The target was a 2-oxoglutarate-Fe(II)-dependent oxygenase superfamily protein from an unclassified Sphingomonas.

Target sequence: MSSPAPLAVLKAITGADDTRFVDAQATAHAACDFLTAHDDEVAGKDRRAAYVFGLTPQWRAEWGGLLLFHDRDGMVEGLVPDFNTLDILAVPQLHSVSYVTPSAPTKRYSITGWLRAQRQPL

Starting binder sequence: QSLRVAVYDENGRRLEPEERLKDEDGNPVVFRFRENLPLDEPDSVYFVVFEINGRFFALILRRNGDELTAEVEEISEEEFELYLSQ

Predicted complex (target, then binder):
């Protein structure tokens, strides 16, 4: 439900400290692309969460390109790419992007970024 | 390493979370939020409040086509609980 409180918060935040933790990249995964398992935890980066904008309309799971979360017992949870979705993940979470099959009719598009607890010097 | 989060769109509307993953203690650690925007509207703004391991943050997340920017501020627990209760 919409409410005026979130708008008031947006105005208050935009008037505060100009600190930014921007670490974003656009990605496209074509046929035969994949990303091996990792947890986004990088020494010195102090990453606390990750976010993924899904920009891939009408994707089917059999085309691969799934965001896969791995646990220690061999179970895997998968997210099918979608359009106009925002995924927010705690860091660390072991994950991969599965192989995009040659049958995929288009690329898997997303924008991925990280939220850090500390300002990152240049 | 639990994650508590709320997401609001630019009109102040709270998006419904999909809990996609829990840790071994049953705490949610991955959420998906959907937004039903027209496909020809490439820009979006979100207000995100989240708590990770006892620290609290507010974020303005802007998507302009394939560009993404973020403005983040650490907030108090009181502010976080107020925002989370919206």
């Amino acid at each position: 439900m919409s409410s005026p409180a979130p708008l008031a918060v947006l105005k208050a935040i935009t008037g505060a400290d100009d600190t930014r933790f921007v670490d974003a990249q656009a990605t496209a995964h074509a046929a035969c692309d994949f990303l091996t398992a990792h947890d986004d935890e990088v020494a010195g980066k102090d990453r606390r969460a990750a976010y993924v904008f899904g920009l891939t309309p009408q994707w089917r799971a059999e085309w691969g390109g799934l965001l896969l979360f791995h646990d220690r017992d061999g179970m895997v949870e998968g997210l099918v790419p979608d359009f106009n979705t925002l995924d927010i993940l705690a860091v660390p979470q072991l994950h991969s992007v599965s192989y995009v099959t040659p049958s995929a009719p288009t690329k898997r598009y997303s924008i991925t970024g990280w939220l850090r607890a500390q300002r990152q010097p240049l | 390493q639990s994650l508590r989060v709320a997401v609001y769109d630019e009109n102040g509307r709270r998006l419904e979370p999909e809990e996609r993953l829990k840790d071994e203690d049953g705490n949610p650690v991955v959420f998906r939020f959907r937004e039903n925007l027209p496909l020809d509207e490439p820009d979006s703004v979100y207000f995100v409040v989240f708590e990770i391991n006892g620290r609290f943050f507010a974020l303005i997340l802007r998507r302009n086509g394939d560009e993404l920017t973020a403005e983040v501020e650490e907030i108090s627990e009181e502010e976080f609980e107020l925002y989370l209760s919206q």

All structures and binding effects described here were computed rather than measured, and the predictions may be mistaken.

## Variant 1

The binder with Y8F, F33H and L61I was predicted to fall far short of the starting sequence, which remained the working design. F33 had paired its backbone with target L86 and rested against I88, L61 had met target Y51, F53 and L86, and Y8 had made no lasting contact. The variant could not be placed reliably on the target. A more polar ring at 33 or a differently branched side chain at 61 may have disturbed the hydrophobic interface.

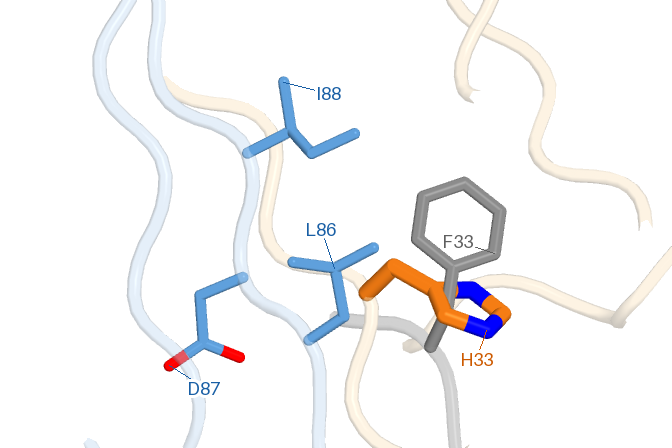
F33H near target L86, D87 and I88, with the variant laid onto the earlier pose, the old side chain gray, the new one orange and target residues blue. In every panel, a dashed line is a polar contact in that particular model; only those that persist from model to model count as bonds in the text.

## Variant 2

With R55Y in place, predicted binding was about the same as for the working design, and the substitution was not kept. On strand 5, R55 had placed a positive charge near target R48. Tyrosine instead lay against that arginine and hydrogen bonded to it, so the like-charge pairing had apparently cost little.

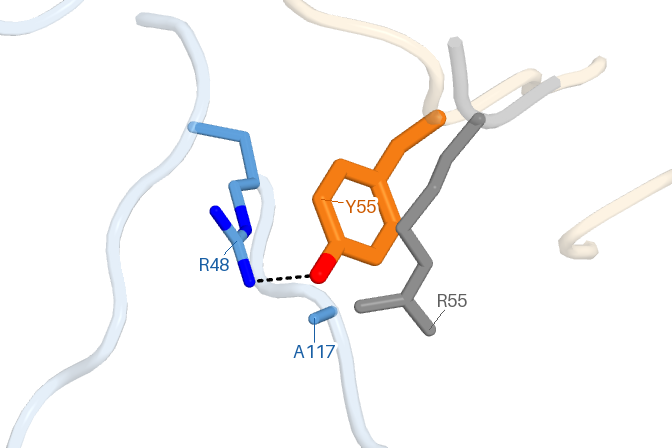
R55Y beside target R48 and A117.

## Variant 3

E35L, F50V and E74F together gave a large predicted improvement, and this variant became the working design. In the loop after strand 3, L35 retained the glutamate's backbone hydrogen bond to target N84 and added packing against F53, N84, T85 and L86. V50 met target L115, as the phenylalanine had. On strand 6, F74 reached target A117 and Q118, where E74 had had no stable partner. Replacing acidic side chains with nonpolar ones probably buried more surface, although the individual contributions were not separated.

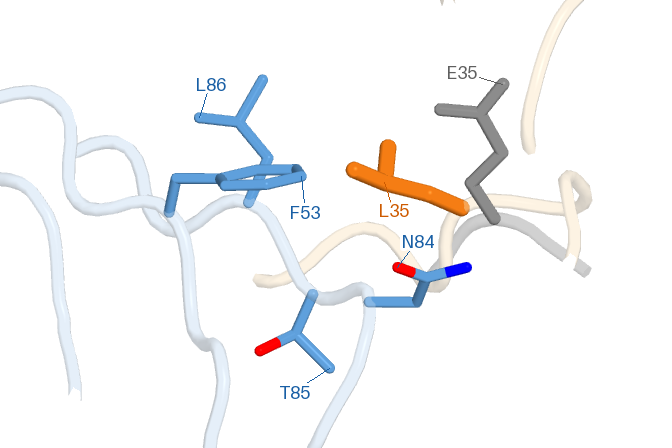
E35L with target F53, N84, T85 and L86.

## Variant 4

The binder with V72P was predicted to outbind the working design and replaced it. This strand 6 residue kept its contact with target L115 and exchanged F21 for V22 as the binder shifted on the target. Some packing was lost elsewhere, including that of binder F47 against target L7 and L10, so the contacts alone did not explain the gain. Proline restricts the backbone and may have held the strand in a shape suited to the target segment around V22.

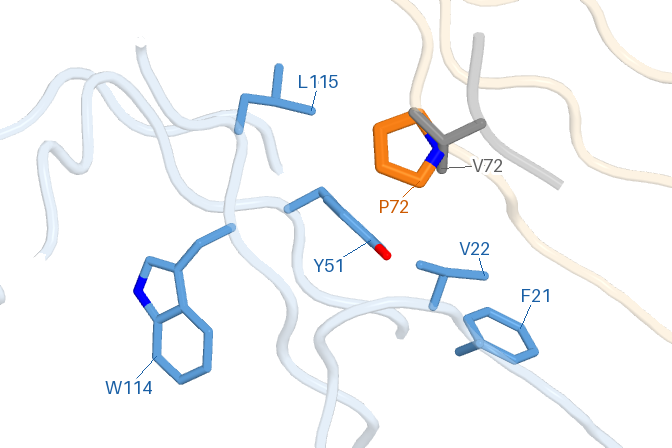
V72P with target F21, V22, Y51, W114 and L115.

## Variant 5

With F31Y, E71T and F74L in place, modelled binding was essentially unchanged, and the working design was retained. Y31 preserved the backbone pairing with target I88. T71 only grazed target V22, which E71 had packed against, and L74 only brushed Q118, whereas F74 had covered target A117, Q118 and R119. These strand 6 side-chain contacts therefore appeared dispensable in this combination.

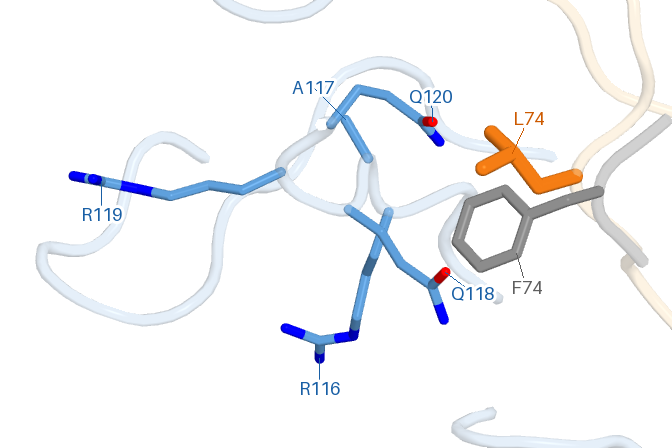
F74L beside target R116 to Q120.

## Variant 6

R20H brought no predicted change from the working design and was not adopted. On strand 2, the binder's arginine had lain against target L79. Histidine kept that contact and also packed against and hydrogen bonded to target E77. Such a bond may gain little if both partners could otherwise bond to water.

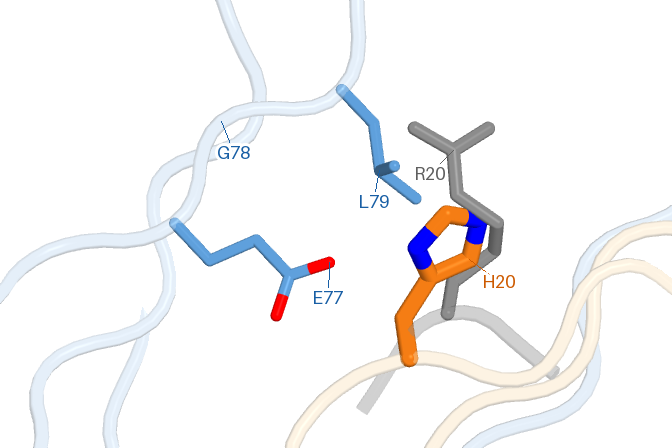
R20H with target E77, G78 and L79.

## Variant 7

The binder with L59A, L61M and A70Y was predicted to underperform the working design and was dropped. A59 lost the leucine's contact with target Y51, while M61 moved from target F53 to Y51 and L86. A70 had packed against target F21 and formed backbone hydrogen bonds with R20 and V22, but Y70 merely grazed Y51 in a shifted pose. Losing this pairing between strand 6 and the target was a plausible cause, though any of the substitutions could have contributed.

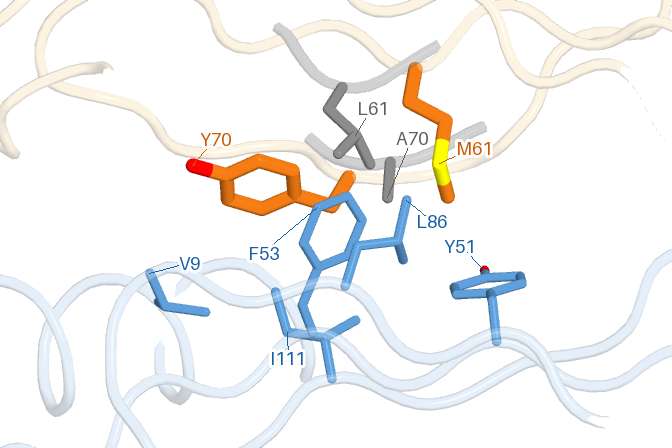
A70Y and L61M near target V9, Y51, F53, L86 and I111, with the old binder laid onto the new pose.

## Variant 8

With Q1F, V30I and R32V in place, predicted binding was weaker, so the working design stood. F1 rested on target A90, which Q1 had only brushed, and I30 met target F69 and L89 as V30 had. On strand 3, V32 still touched target L79 and D87 but lost the arginine's salt bridge to D87, its hydrogen bond to the V80 backbone and its packing against T85. A short, uncharged side chain cannot supply those polar interactions, making this the likeliest source of the decline.

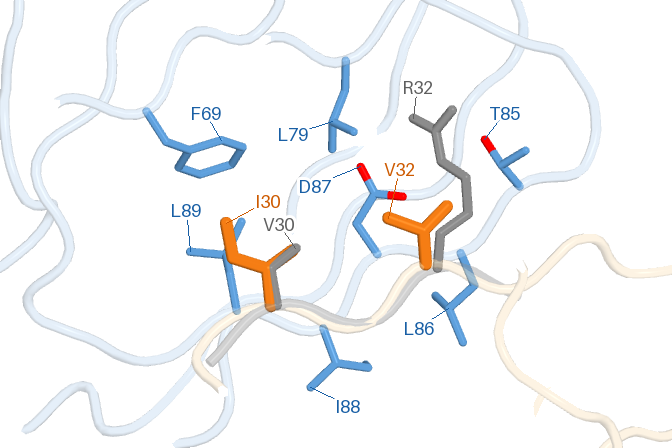
R32V and V30I with target F69, L79 and T85 to L89.

## Variant 9

F31Y alone represented no predicted change from the working design and was not retained. Both aromatic residues hydrogen bonded to target I88 through the backbone. The added hydroxyl found no target partner, consistent with a position that bound mainly through its main chain.

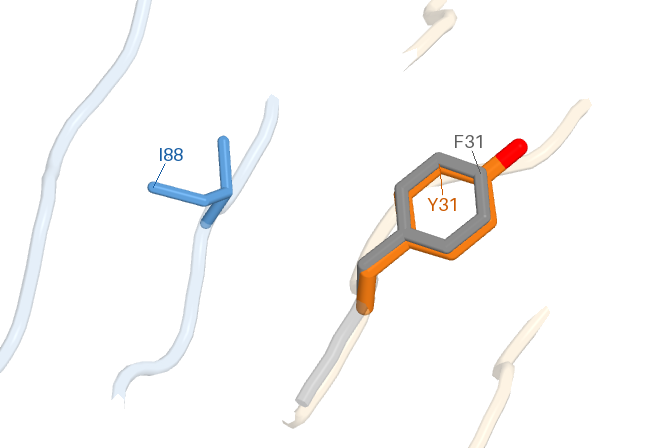
F31Y beside target I88.

## Variant 10

The binder with V48F, R63K and E71R was predicted to match the working design, which was kept. The pose shifted, with residue 48 moving from target L86 to F53 and residue 71 from target V22 to F21. K63 lacked the arginine's hydrogen bond to the target G15 backbone. The exchanged contacts may have offset one another, and even a charge reversal at 71 was tolerated in this setting.

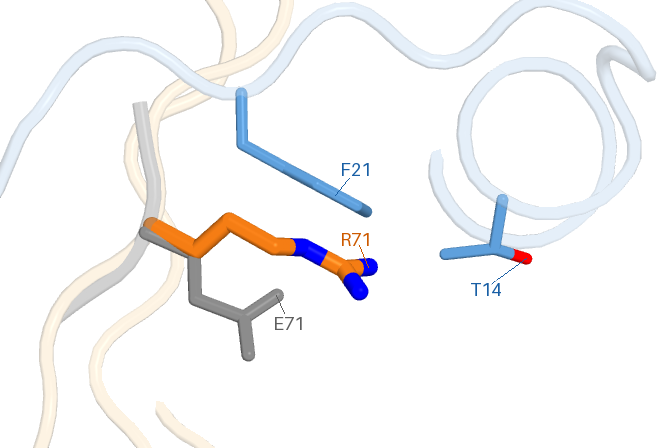
E71R near target T14 and F21, with the old binder laid onto the new pose.

## Variant 11

With V30L, L59Y and A70P in place, modelled binding was weaker than for the working design, and the variant was discarded. L30 added target L79 and D87 to the valine's contacts with F69 and L89. Y59 left target Y51 for L115 and R116, hydrogen bonding to the R116 backbone. The binder shifted, and P70 only skimmed target T19, F21 and V22, without the alanine's backbone bonds to R20 and V22. Proline has no amide hydrogen to donate, which probably hindered strand pairing here.

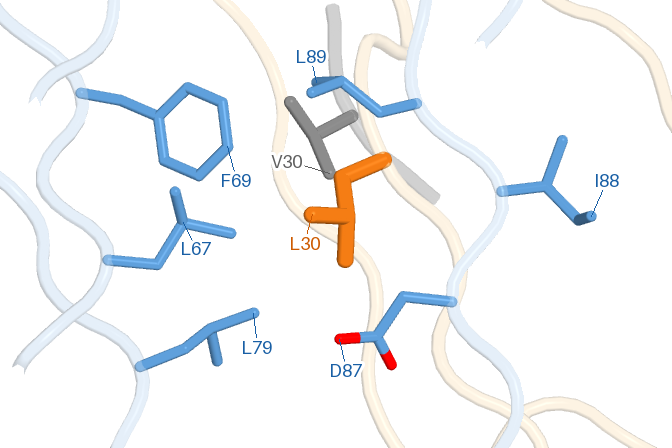
V30L with target L67, F69, L79, D87, I88 and L89.

## Variant 12

V30L, L68F and E71N amounted to no predicted change, and none was carried forward. L30 again broadened its packing, while N71 lost contact with target V22. L68 had packed against target T14 and F21 and paired its backbone with D18 and R20, whereas F68 met L55 and I111 instead. The new hydrophobic contacts may have compensated for the lost pairing.

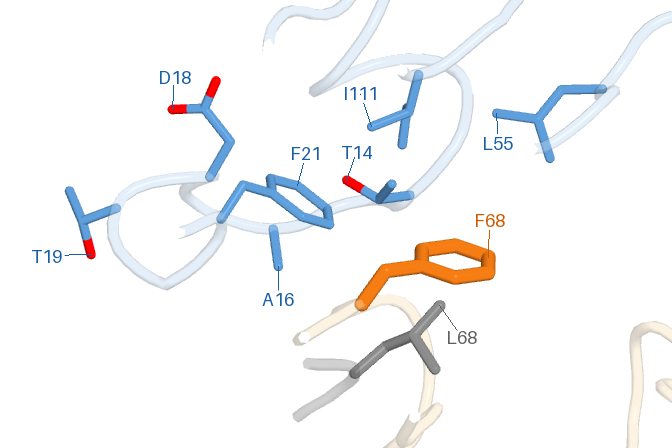
L68F with target T14, A16, D18, T19, F21, L55 and I111.

## Variant 13

The binder with F31S, I52V and P72N was predicted to bind less well than the working design and was set aside. In a shifted pose, S31 paired with target A90 instead of I88 and hydrogen bonded to Q93, while binder V29 lost its own pairing with A90. V52 preserved contacts with target R48 and A90, and N72 kept L115 but lost V22. Strand 3 appeared to have slipped out of register, and new salt bridges from binder R32 to target D71 and E77 did not make up the difference.

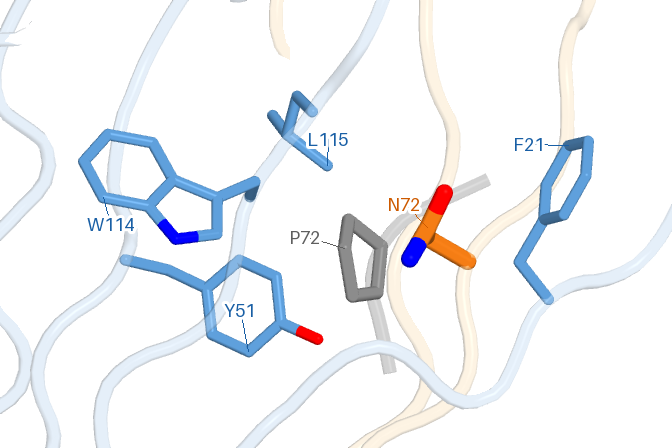
P72N near target F21, Y51, W114 and L115, with the old binder laid onto the new pose.

## Variant 14

With V5Q, L35I and F57I in place, predicted binding was far weaker, leaving the working design unchanged. Q5 lost the valine's packing against target I88, and I57 made only slight contact with target L115 and R116, where F57 had rested. I35 retained the leucine's interactions and added packing against target N84 and T85. The pose moved, and the loss of nonpolar coverage at 5 and 57 seemed a likelier explanation than the change at 35.

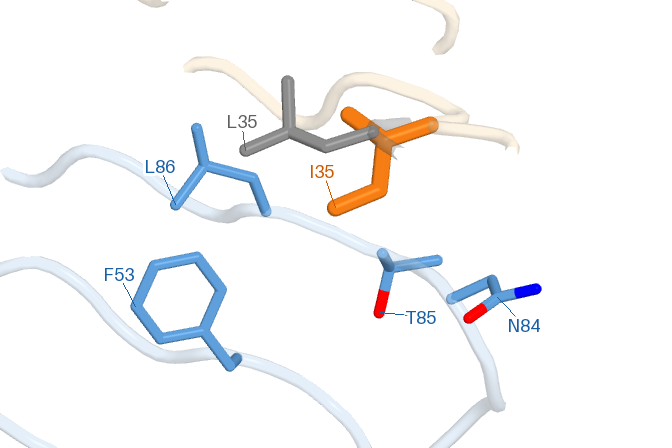
L35I with target F53, N84, T85 and L86.

## Variant 15

I60T, T69L and A70F were a predicted improvement on the working design and were carried forward. Neither residue at 60 engaged the target consistently. L69 lay against target R20, which threonine had scarcely reached. F70 preserved the backbone bonds to target R20 and V22 and extended its packing from F21 to Y51, F53 and I111. Filling this largely aromatic patch while keeping the strand paired probably helped, although A70F was not tested alone. Tyrosine had not achieved this fit in variant 7, perhaps because of its hydroxyl or the accompanying substitutions.

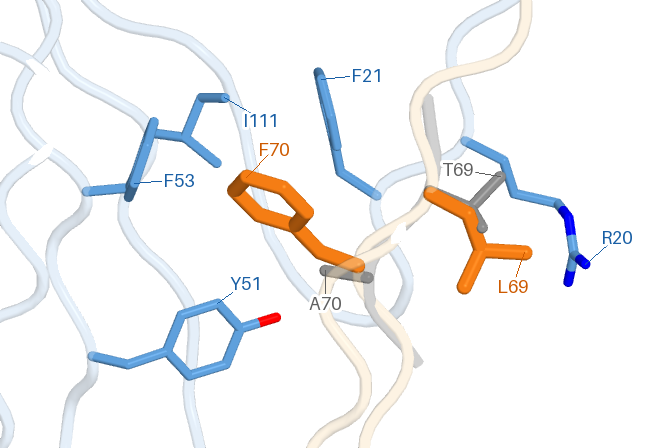
A70F and T69L with target R20, F21, Y51, F53 and I111.

## Variant 16

The binder with L35E, F70A and P72V was predicted to underperform the working design and was not kept. E35 remained bonded to target N84 but gave up packing against F53 and L86. A70 touched only target Y51 and lost the backbone pairing, while V72 met target L115 instead of V22. These reversions to the starting residues supported the value of the group without ranking its members.

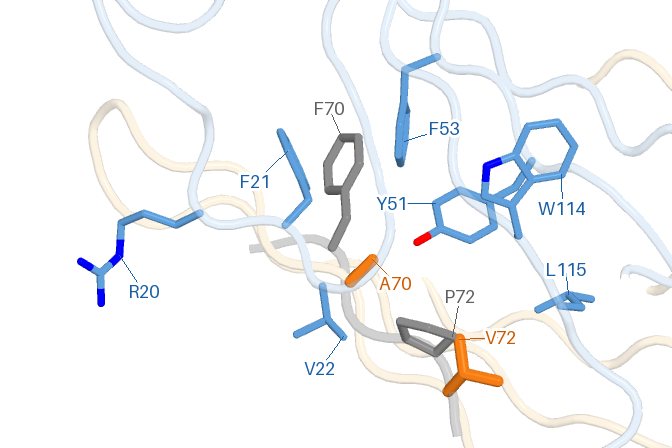
F70A and P72V with target R20, F21, V22, Y51, F53, W114 and L115.

## Variant 17

With D25N in place, modelled binding was about the same, and the working design was retained. The neutral amide removed a salt bridge between this binder loop and target R72. That bridge apparently contributed little, possibly because neighboring binder E24 could also engage the arginine.

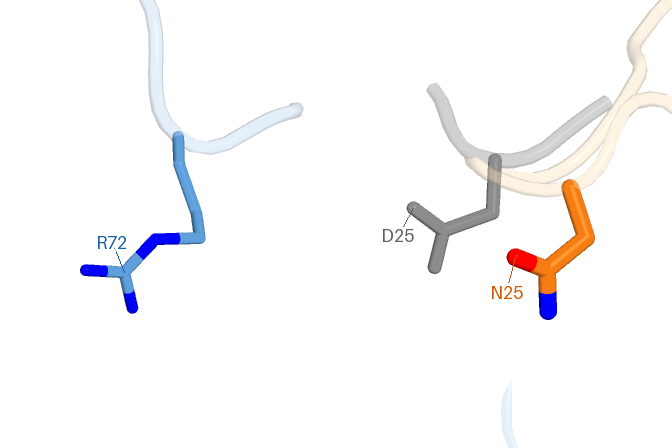
D25N beside target R72.

## Variant 18

R32L was a large predicted regression from the working design and was rejected. Leucine still touched target D87 but lost the salt bridge to it, the hydrogen bond to the V80 backbone and the packing against L79 and T85. The binder also shifted. Together with the valine in variant 8, this single substitution suggested that the site needed arginine's reach and charged tip.

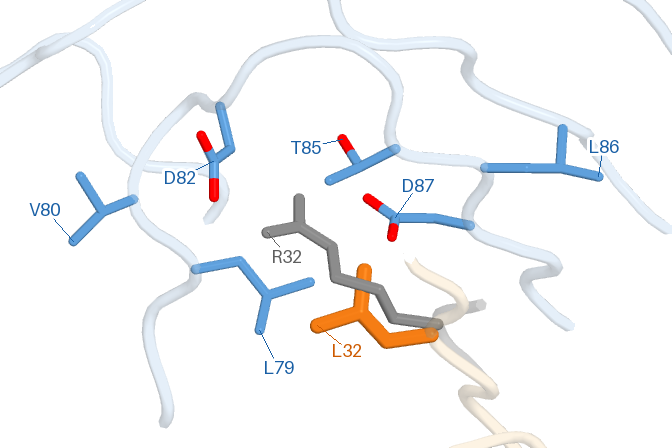
R32L with target L79, V80, D82, T85, L86 and D87.

## Final design and target preferences

The best design overall was variant 15, carrying E35L, F50V, I60T, T69L, A70F, V72P and E74F. It was predicted to bind far better than the starting sequence, with a confidently modelled interface.

Final binder sequence: QSLRVAVYDENGRRLEPEERLKDEDGNPVVFRFRLNLPLDEPDSVYFVVVEINGRFFALTLRRNGDELLFEPEFISEEEFELYLSQ

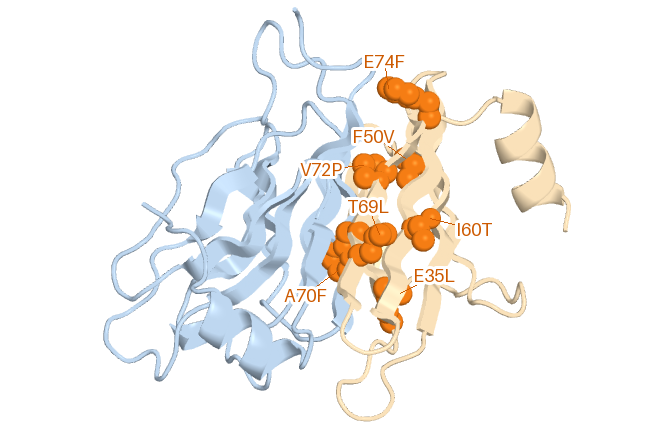
The whole final complex, with the target pale blue, the binder pale orange and side chains that differ from the start shown as orange spheres.

The predictions favored a binder that paired with two target strands. Binder V29, F31, F33 and L35 ran along target A90 to N84, while D66, L68 and F70 ran along target D17 to V22. Single substitutions gave the clearest support for arginine at 32, facing target D87, and proline at 72, beside target V22.

Combined substitutions pointed to hydrophobic side chains elsewhere in the binder: leucine at 35 against target F53 and L86, phenylalanine at 70 against target F21, Y51, F53 and I111, valine at 5 against target I88, and phenylalanine at 57 against target L115 and R116. Binder positions 20, 25, 55 and 71 were more permissive, and 31 accepted phenylalanine or tyrosine.

The predictions argued against an aliphatic residue at 32 and, less directly, against proline at 70, serine at 31 and changing F33 and L61 together. Adding an isolated hydrogen bond or relieving a like-charge pair brought no predicted gain.